The target was an elongation factor Tu-like protein from Propionibacteriales, possibly a single domain of it, and the starting design was a helical minibinder of 91 residues. All structures and binding effects described here were computed, and experiments would be needed to confirm them.

Target sequence: MTSMGKFIFEIRDAFDPLDGYEGDVTLAGVRVDYDGDSLAVGDTLLVPVSGGRTVRSTVAQFPLTSFTDRDLRAISVVGVTAADVLIGSRAERATD

Starting binder sequence: SIKKLIKQIGYNFYIYFKIMGVGKKKAEKKLKEVEEAVEKIYEKYGLSEKLLLKIAELAFNEVMKDKKKIKISKKGFEKLLDKIVKKVLSQ

Predicted starting complex, target first:
Amino acid sequence: MTSMGKFIFEIRDAFDPLDGYEGDVTLAGVRVDYDGDSLAVGDTLLVPVSGGRTVRSTVAQFPLTSFTDRDLRAISVVGVTAADVLIGSRAERATD
Amino acid sequence: SIKKLIKQIGYNFYIYFKIMGVGKKKAEKKLKEVEEAVEKIYEKYGLSEKLLLKIAELAFNEVMKDKKKIKISKKGFEKLLDKIVKKVLSQ
């Protein structure tokens, strides 16, 4: 009751968004855990970065459409750059 | 727009190739090949955007189903799309 549904995303790659797409970085990967409402534009995604820190980023865009129903996801976020993202780490939706 | 849809379709394939370990330059080349092939069948068969998306989804699932299809040639992908279009249109 006090928290949003869980959304956990394993980052397989991170790169600058392609021309015409938003955000500071596109996170490519797979959804590994999900409960409740889907991740939405404006949500806060906690992204592990170099140095053992976690950065609060804001979801800006979902570059993939409802093209496939599997776990493949692309999430463009603001607040972290590709260079800082730990590939293989897991990003989680923040509960505000 | 149809150009935006084709770019999104290509981007879905690009993301998959990147996740499967294809290098950036090779994935970008495959992205353009996918976009060109998708546009070609769109024009050849006069597809609606809804139908194009369905066909692209089926093609994507075929590529995902067999990891060896990561190496699919441009011509091979065009043939895959054409086969799927004909199957869908015959329903």
């Amino acid at each position: 009751m006090t928290s949003m549904g869980k959304f956990i995303f394993e980052i397989r790659d991170a790169f600058d968004p392609l021309d015409g797409y938003e955000g500071d970085v596109t996170l490519a990967g797979v959804r590994v855990d999900y409960d409740g409402d889907s991740l939405a534009v404006g949500d806060t995604l906690l992204v592990p970065v170099s140095g053992g820190r976690t950065v609060r980023s804001t979801v800006a865009q979902f570059p993939l459409t409802s093209f496939t129903d599997r776990d493949l996801r692309a999430i463009s976020v603001v607040g972290v750059t590709a260079a800082d993202v730990l590939i293989g780490s897991r990003a989680e939706r923040a509960t505000d | 727009s149809i150009k935006k849809l084709i770019k999104q379709i290509g981007y879905n394939f690009y993301i998959y190739f990147k996740i499967m370990g294809v290098g950036k330059k090779k994935a970008e080349k495959k992205l353009k090949e996918v976009e060109e092939a998708v546009e070609k069948i769109y024009e050849k068969y006069g597809l609606s955007e809804k139908l194009l998306l369905k066909i692209a989804e089926l093609a994507f699932n075929e590529v995902m189903k067999d990891k060896k299809k990561i190496k699919i040639s441009k011509k091979g992908f065009e043939k895959l799309l054409d086969k799927i279009v004909k199957k869908v249109l015959s329903q």

The site on the target combined strands and loops. The strands presented a largely nonpolar surface of F15, A28, G29, L72 and A74, bordered by R12, D13 and T26. One neighbouring loop supplied L18 and Y21, and another ran from P63 to R70. The binder's first helix lay across this surface through Q8, Y11, N12, Y14, I15, K18 and I19, while its third helix met the target's F67 through L53, E57 and F60. Each round was compared with the current lead, initially the starting design.

## Round 1: Y11T+I19P

This round examined Y11T+I19P, which diminished predicted binding. The binder's Y11 had rested against target F15, L18, Y21 and P63 and hydrogen-bonded to T26, while its I19 had covered target R12, A28, G29 and L72. The variant could not be placed reliably. Threonine has far less reach than tyrosine and proline disrupts helices, so either might have been responsible.

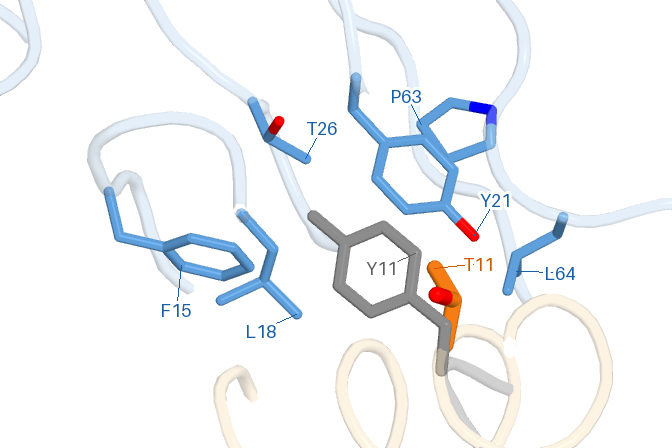
Y11T overlaid on the earlier pose near target F15, L18, Y21 and P63, with the old side chain gray, the new one orange and target residues blue. Throughout, dashed lines are the polar contacts of just the one model drawn; a bond that most other predictions lack is treated as absent in the text.

## Round 2: I15D+K18L

The outcome of I15D+K18L was a predicted loss of binding. The binder's I15 had sat among target F15, A28, L64, L72 and A74, and its K18 had formed a salt bridge with target D13. No dependable complex emerged. Aspartate would bury a charge in a hydrophobic patch, and leucine would remove the partner of an acidic residue.

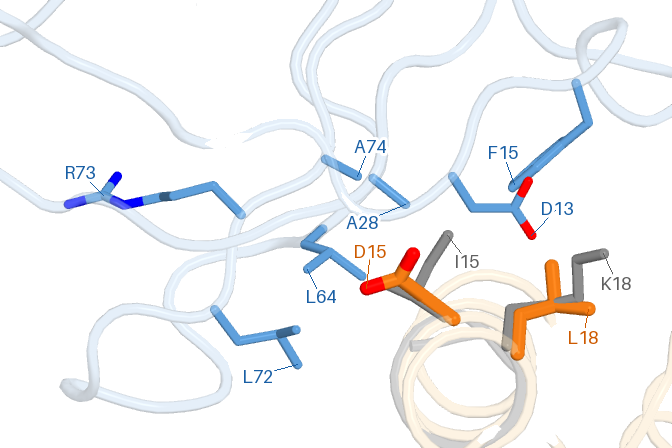
I15D+K18L overlaid on the earlier pose near target D13, F15, A28 and L72.

## Round 3: Q8G+N12F+Y14R

Carrying Q8G+N12F+Y14R, the binder was predicted to bind less readily. Its Q8 had contacted target T65, its N12 target L64 and F67, and its Y14 target F15 and L18. With the new arrangement uncertain, possible causes included glycine loosening the helix, phenylalanine crowding the target loop and arginine fitting poorly on a nonpolar surface.

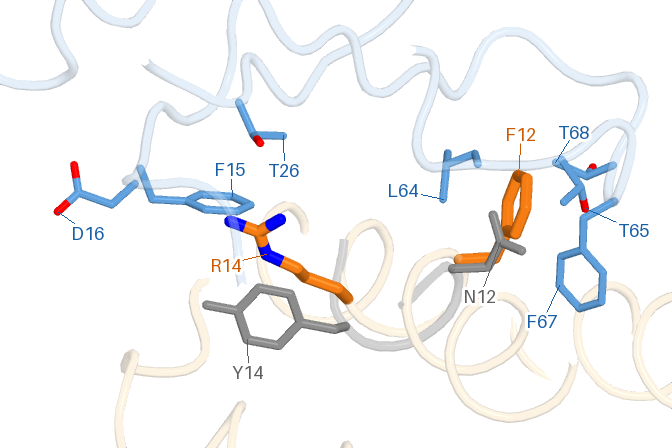
N12F+Y14R overlaid on the earlier pose near target F15, L64, T65 and F67.

## Round 4: Q8G+Y11R+N12F

Q8G+Y11R+N12F was expected to lower affinity. Arginine replaced the ring that had spanned target F15, L18, Y21 and P63 with a flexible, charged chain, and no convincing binding mode remained. Because Q8G+N12F was shared with round 3, that pair might have accounted for both losses without any contribution from the arginines.

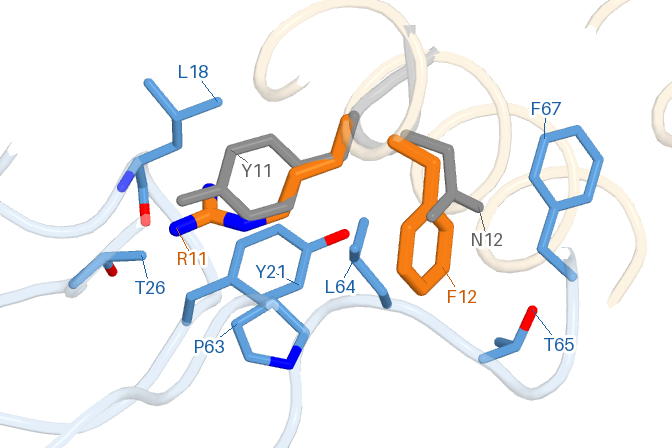
Y11R+N12F overlaid on the earlier pose near target L18, Y21, L64 and T65.

## Round 5: Y11A+Y14M

Y11A+Y14M was examined next, and predicted binding fell. Both binder tyrosines had leaned on target F15 and L18, and without them the binder's position was unresolved. Alanine and methionine are both nonpolar and helix-friendly, which suggested that this patch called for the breadth of an aromatic ring at one or both positions.

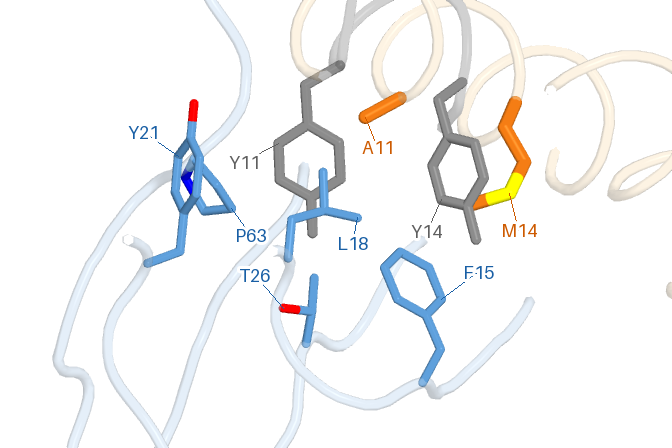
Y11A+Y14M beside target F15, L18, Y21, T26 and P63.

## Round 6: I15L+A56M

The outcome of I15L+A56M was no real change in predicted binding. Leucine retained the contacts with target F15, L64 and A74 but gave up A28 and L72. The binder's A56 had only grazed target F67, and methionine found no lasting partner. The central patch apparently tolerated a reshaped hydrophobe of the same size. Neither mutation was kept.

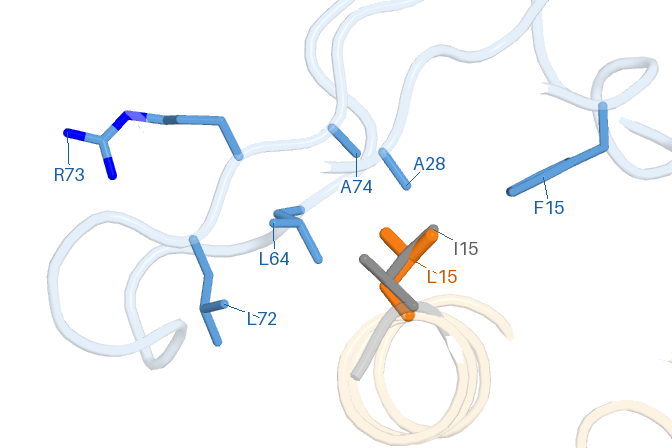
I15L among target F15, A28, L64, L72 and A74.

## Round 7: K7W+I15W+N61S

With K7W+I15W+N61S, the binder was modelled as binding less readily. Its K7 and N61 had been marginal, just reaching target Y21 and T68 respectively, whereas I15 was central. No trustworthy complex was obtained. Tryptophan was plausibly too large for the space between target A28, L64 and A74, although its effect was not isolated.

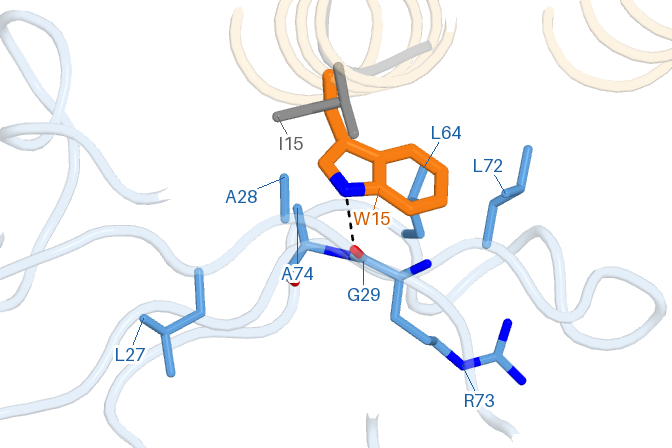
I15W beside target A28, L64, L72 and A74.

## Round 8: E57I+F60Y+M64D

E57I+F60Y+M64D was expected to reduce affinity. In the third helix, E57 and F60 had rested on target F67, with F60 also reaching T68, while M64 had no consistent partner. The variant's placement was uncertain. The added hydroxyl, the new charge or isoleucine's branching might each have unsettled the helix against the loop.

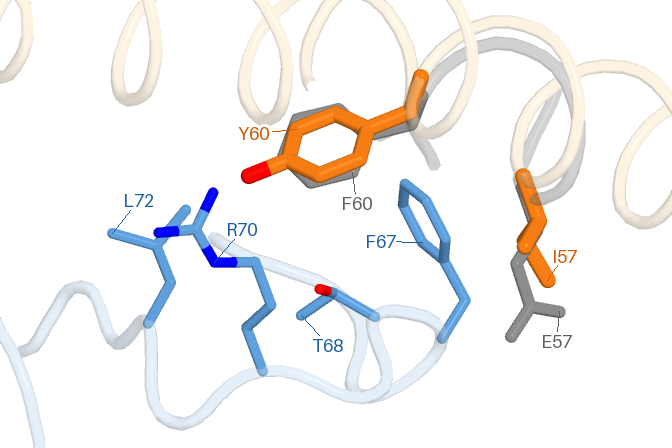
F60Y+E57I near target F67, T68, R70 and L72.

## Round 9: G10A+M64V

This round examined G10A+M64V, which greatly enhanced predicted binding. Unlike methionine, the binder's V64 nestled against target R70 and L72. Position 10 stayed clear of the target, though alanine generally stabilizes a helix relative to glycine, so credit could not be divided. The interface also shifted: binder I15 moved from target F15 to P63, binder Y11 left P63, and binder L53 left target F67. This design became the current lead.

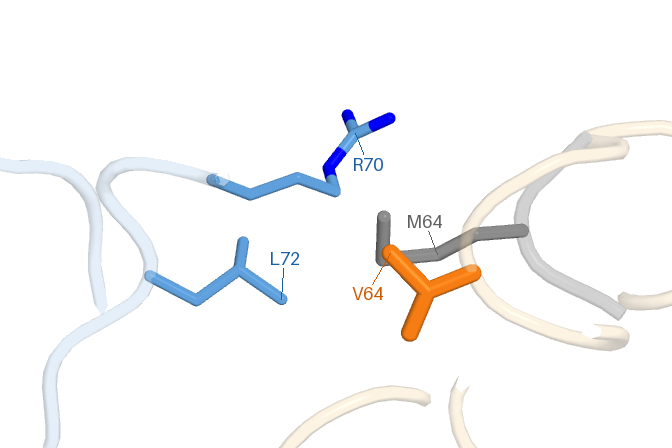
M64V beside target R70 and L72.

## Round 10: Y14S+Y16F+F60Y

The outcome of Y14S+Y16F+F60Y was a large predicted loss of binding. In the current lead, Y14 lay on target F15, Y16 on target L72, and F60 on target L64 and T68. The variant yielded no credible complex. Serine removed an aromatic surface, while the other mutations deleted one hydroxyl and added another, any of which might have mattered.

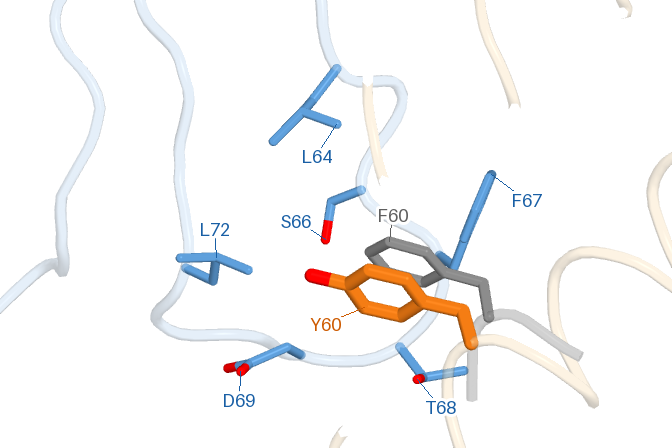
F60Y near target L64, S66, F67 and T68.

## Round 11: Y14H+Y16F+E57Q

Bearing Y14H+Y16F+E57Q, the binder was predicted to bind far less readily. Histidine offered a smaller, more polar ring where Y14 had met target F15, and glutamine neutralized E57, which had only skimmed target S66 and F67. No firm placement was found. Y16F recurred from round 10, although the old contact with target L72 did not explain why its hydroxyl should matter.

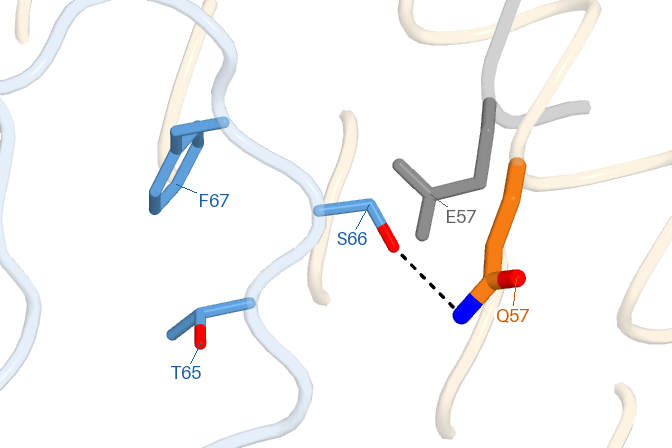
E57Q near target T65, S66 and F67.

## Round 12: Q8K+L31M

Q8K+L31M was expected to leave affinity intact. Lysine brushed target Y21 and T65 as lightly as glutamine had, and methionine, in the binder's second helix, lost a faint contact with target L18. In this lead both positions seemed peripheral enough to accept similar side chains. The mutations were not carried forward.

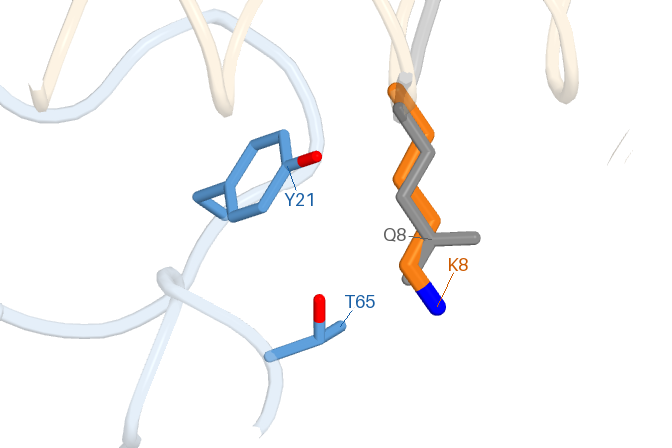
Q8K beside target Y21 and T65.

## Round 13: Y16F+I19G+E57D

Y16F+I19G+E57D was examined here, and predicted binding dropped sharply. The binder's I19 had covered target A28, G29 and L72, with Y16 also on L72, and the variant could not be positioned with confidence. Glycine would leave that surface bare and weaken the helix, but Y16F or the shortened acid near target S66 might also have contributed.

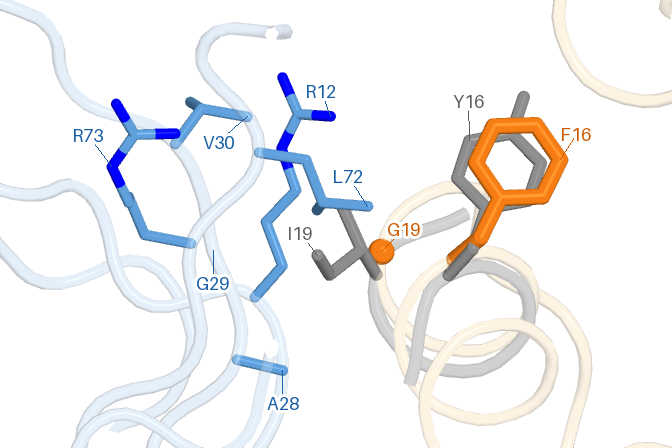
I19G+Y16F near target R12, A28, G29 and L72.

## Round 14: I19N+F60L

The outcome of I19N+F60L was a steep predicted loss of binding. Asparagine brought a polar amide to the place where isoleucine had met target A28, G29 and L72, and leucine replaced the ring lying on target L64 and T68. No reliable structure of the complex resulted, consistent with poorer hydrophobic packing from either helix.

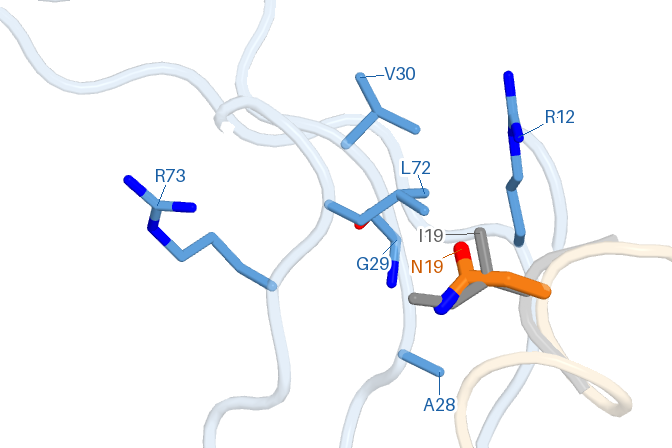
I19N near target R12, A28, G29 and L72.

## Round 15: Y42M+I55V+A56G

With Y42M+I55V+A56G, the binder was predicted to bind far more readily. None of these positions, in the second and third helices, held a persistent target contact before or after. New hydrogen bonds nevertheless appeared in the first helix, from K7 to the backbone of target D19, and from Q8 to target Y21 and the backbone of P63. The smaller side chains may have let the helices settle differently, though no mutation was tested alone. The variant became the current lead.

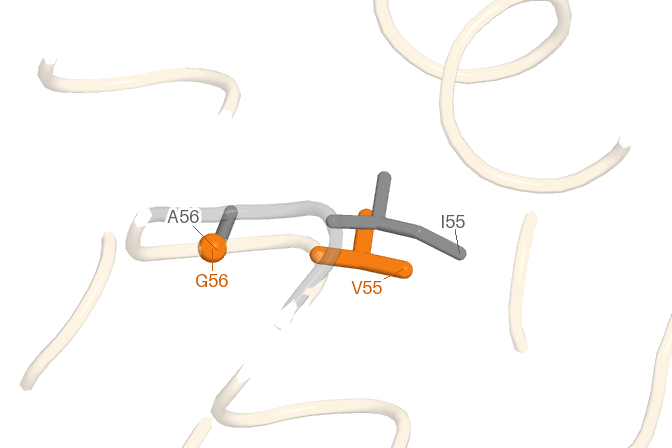
A56G+I55V, with no target residue close enough to be drawn.

## Round 16: Q8M+F60H

Q8M+F60H was expected to lower affinity greatly. The binder's Q8 had hydrogen-bonded to target Y21, T65 and the backbone of P63, whereas methionine merely rested on Y21 and L64. Histidine exchanged F60's contacts with target L64, S66 and T68 for F67. Binder N61 gained contact with target T68, but binder K7 and Y11 lost their bonds to the backbones of target D19 and L18. Both helices thus appeared less securely held.

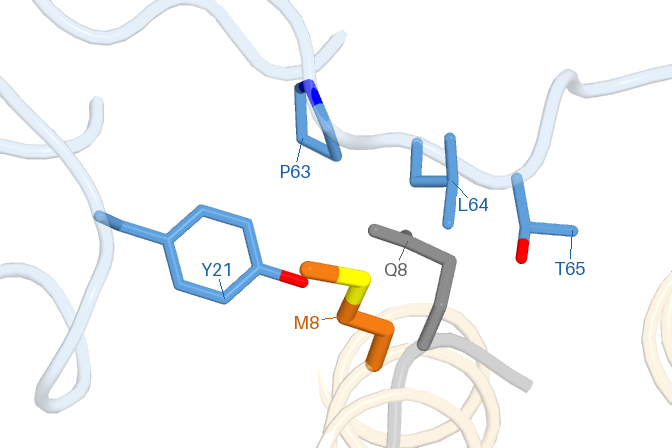
Q8M beside target Y21, P63, L64 and T65.

## Round 17: I15Q+E57I+F60V

This round examined I15Q+E57I+F60V, which severely diminished predicted binding. The binder's I15 had adjoined target P63, L64 and A74, and its E57 now hydrogen-bonded to target S66 and the backbone of F67. The variant's binding mode was indeterminate. The mutations put a polar group on a nonpolar patch, removed a hydrogen-bonding one and shrank F60, all plausible costs.

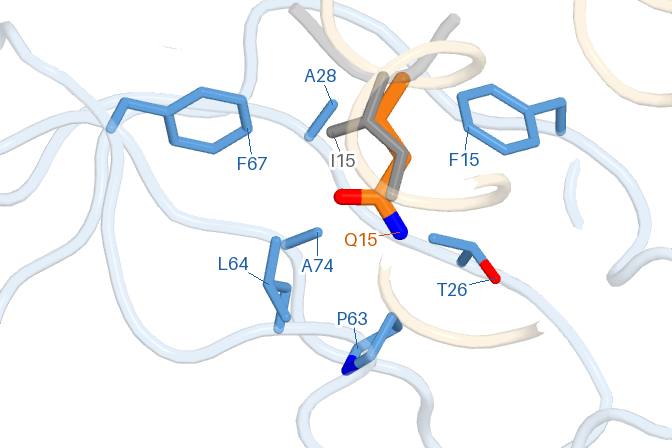
I15Q near target F15, P63, L64 and A74.

## Round 18: Y11L+I19E+F60V

The outcome of Y11L+I19E+F60V was a major predicted loss of binding, without a dependable complex. Leucine could not reproduce Y11's hydrogen bond to the backbone of target L18, and valine offered target L64 less surface than F60 had. Glutamate might have paired with target R12, but would also have carried charge toward A28 and L72.

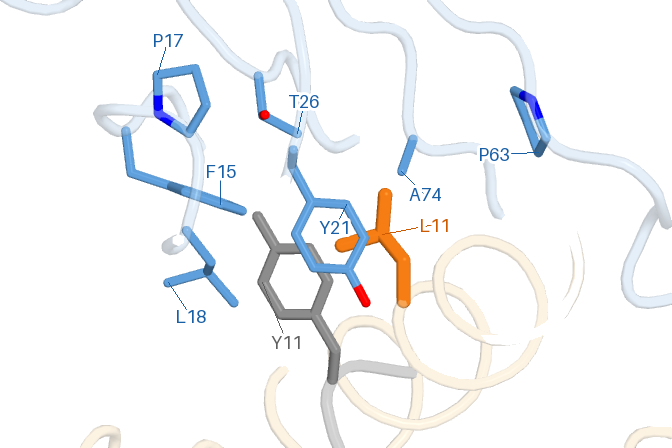
Y11L near target F15, L18, Y21 and P63.

## Round 19: Q8F+I19L+N61L

Carrying Q8F+I19L+N61L, the binder was predicted to bind much less readily, and its placement was unclear. Phenylalanine could not maintain Q8's hydrogen bonds, a likely cost. Leucine at 19 altered the shape presented to target R12, A28, G29 and L72, while N61 had scarcely reached target F67 and T68. Whether I19L alone would be tolerated remained open.

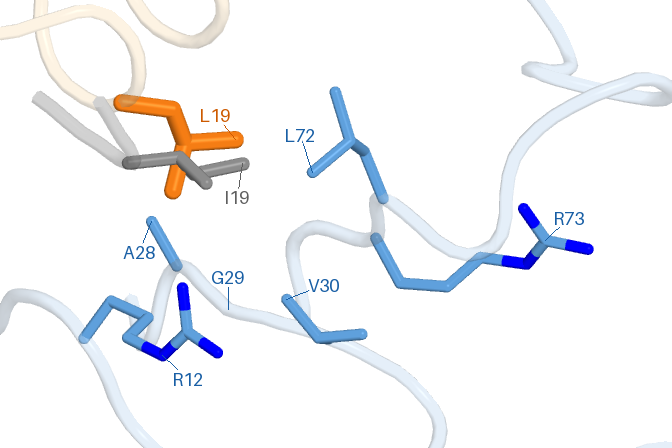
I19L near target R12, A28, G29 and L72.

## What the predictions favor

The best design was that of round 15, which carried G10A+Y42M+I55V+A56G+M64V, had a confidently modelled interface and was predicted to bind far better than the starting design.

Final binder sequence: SIKKLIKQIAYNFYIYFKIMGVGKKKAEKKLKEVEEAVEKIMEKYGLSEKLLLKVGELAFNEVVKDKKKIKISKKGFEKLLDKIVKKVLSQ

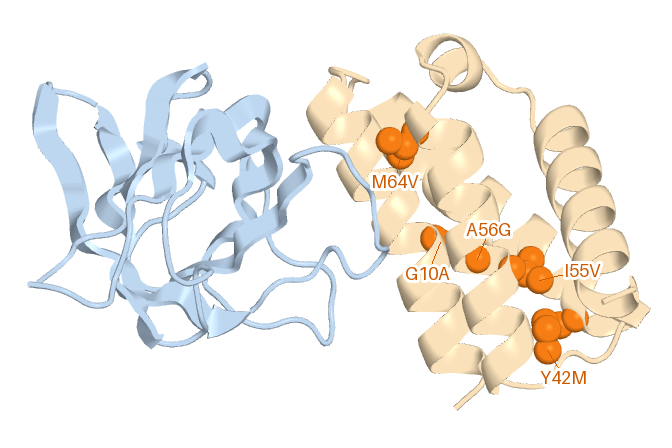
The whole final complex, with the target pale blue, the binder pale orange and side chains that differ from the start shown as orange spheres.

Since mutations always came in groups, preferences at single positions remained inferences. The predictions favored a hydrophobic face on the first helix: tyrosines at 11 and 14 against target F15, a medium aliphatic residue at 15 against target L64 and A74, and Y16 and I19 against target L72, with I19 extending over A28 and G29. On the third helix they favored F60 against target L64 and T68, and a compact V64 against target R70 and L72.

Polar side chains secured the edges. Binder K18 paired with target D13, and binder K7 bonded to the backbone of target D19. Binder Q8 engaged target Y21, T65 and the backbone of P63, while binder N12 and E57 bonded to target T65 and S66 respectively. Smaller residues away from the interface accompanied the completion of this network.

The predictions argued against charged or polar residues at 15 and 19, a very bulky one at 15, and proline or glycine at 19. They also disfavored variants that replaced the aromatic residues at 11, 14, 16 or 60, or that put nonpolar side chains at 8 and 57, where the final design formed hydrogen bonds.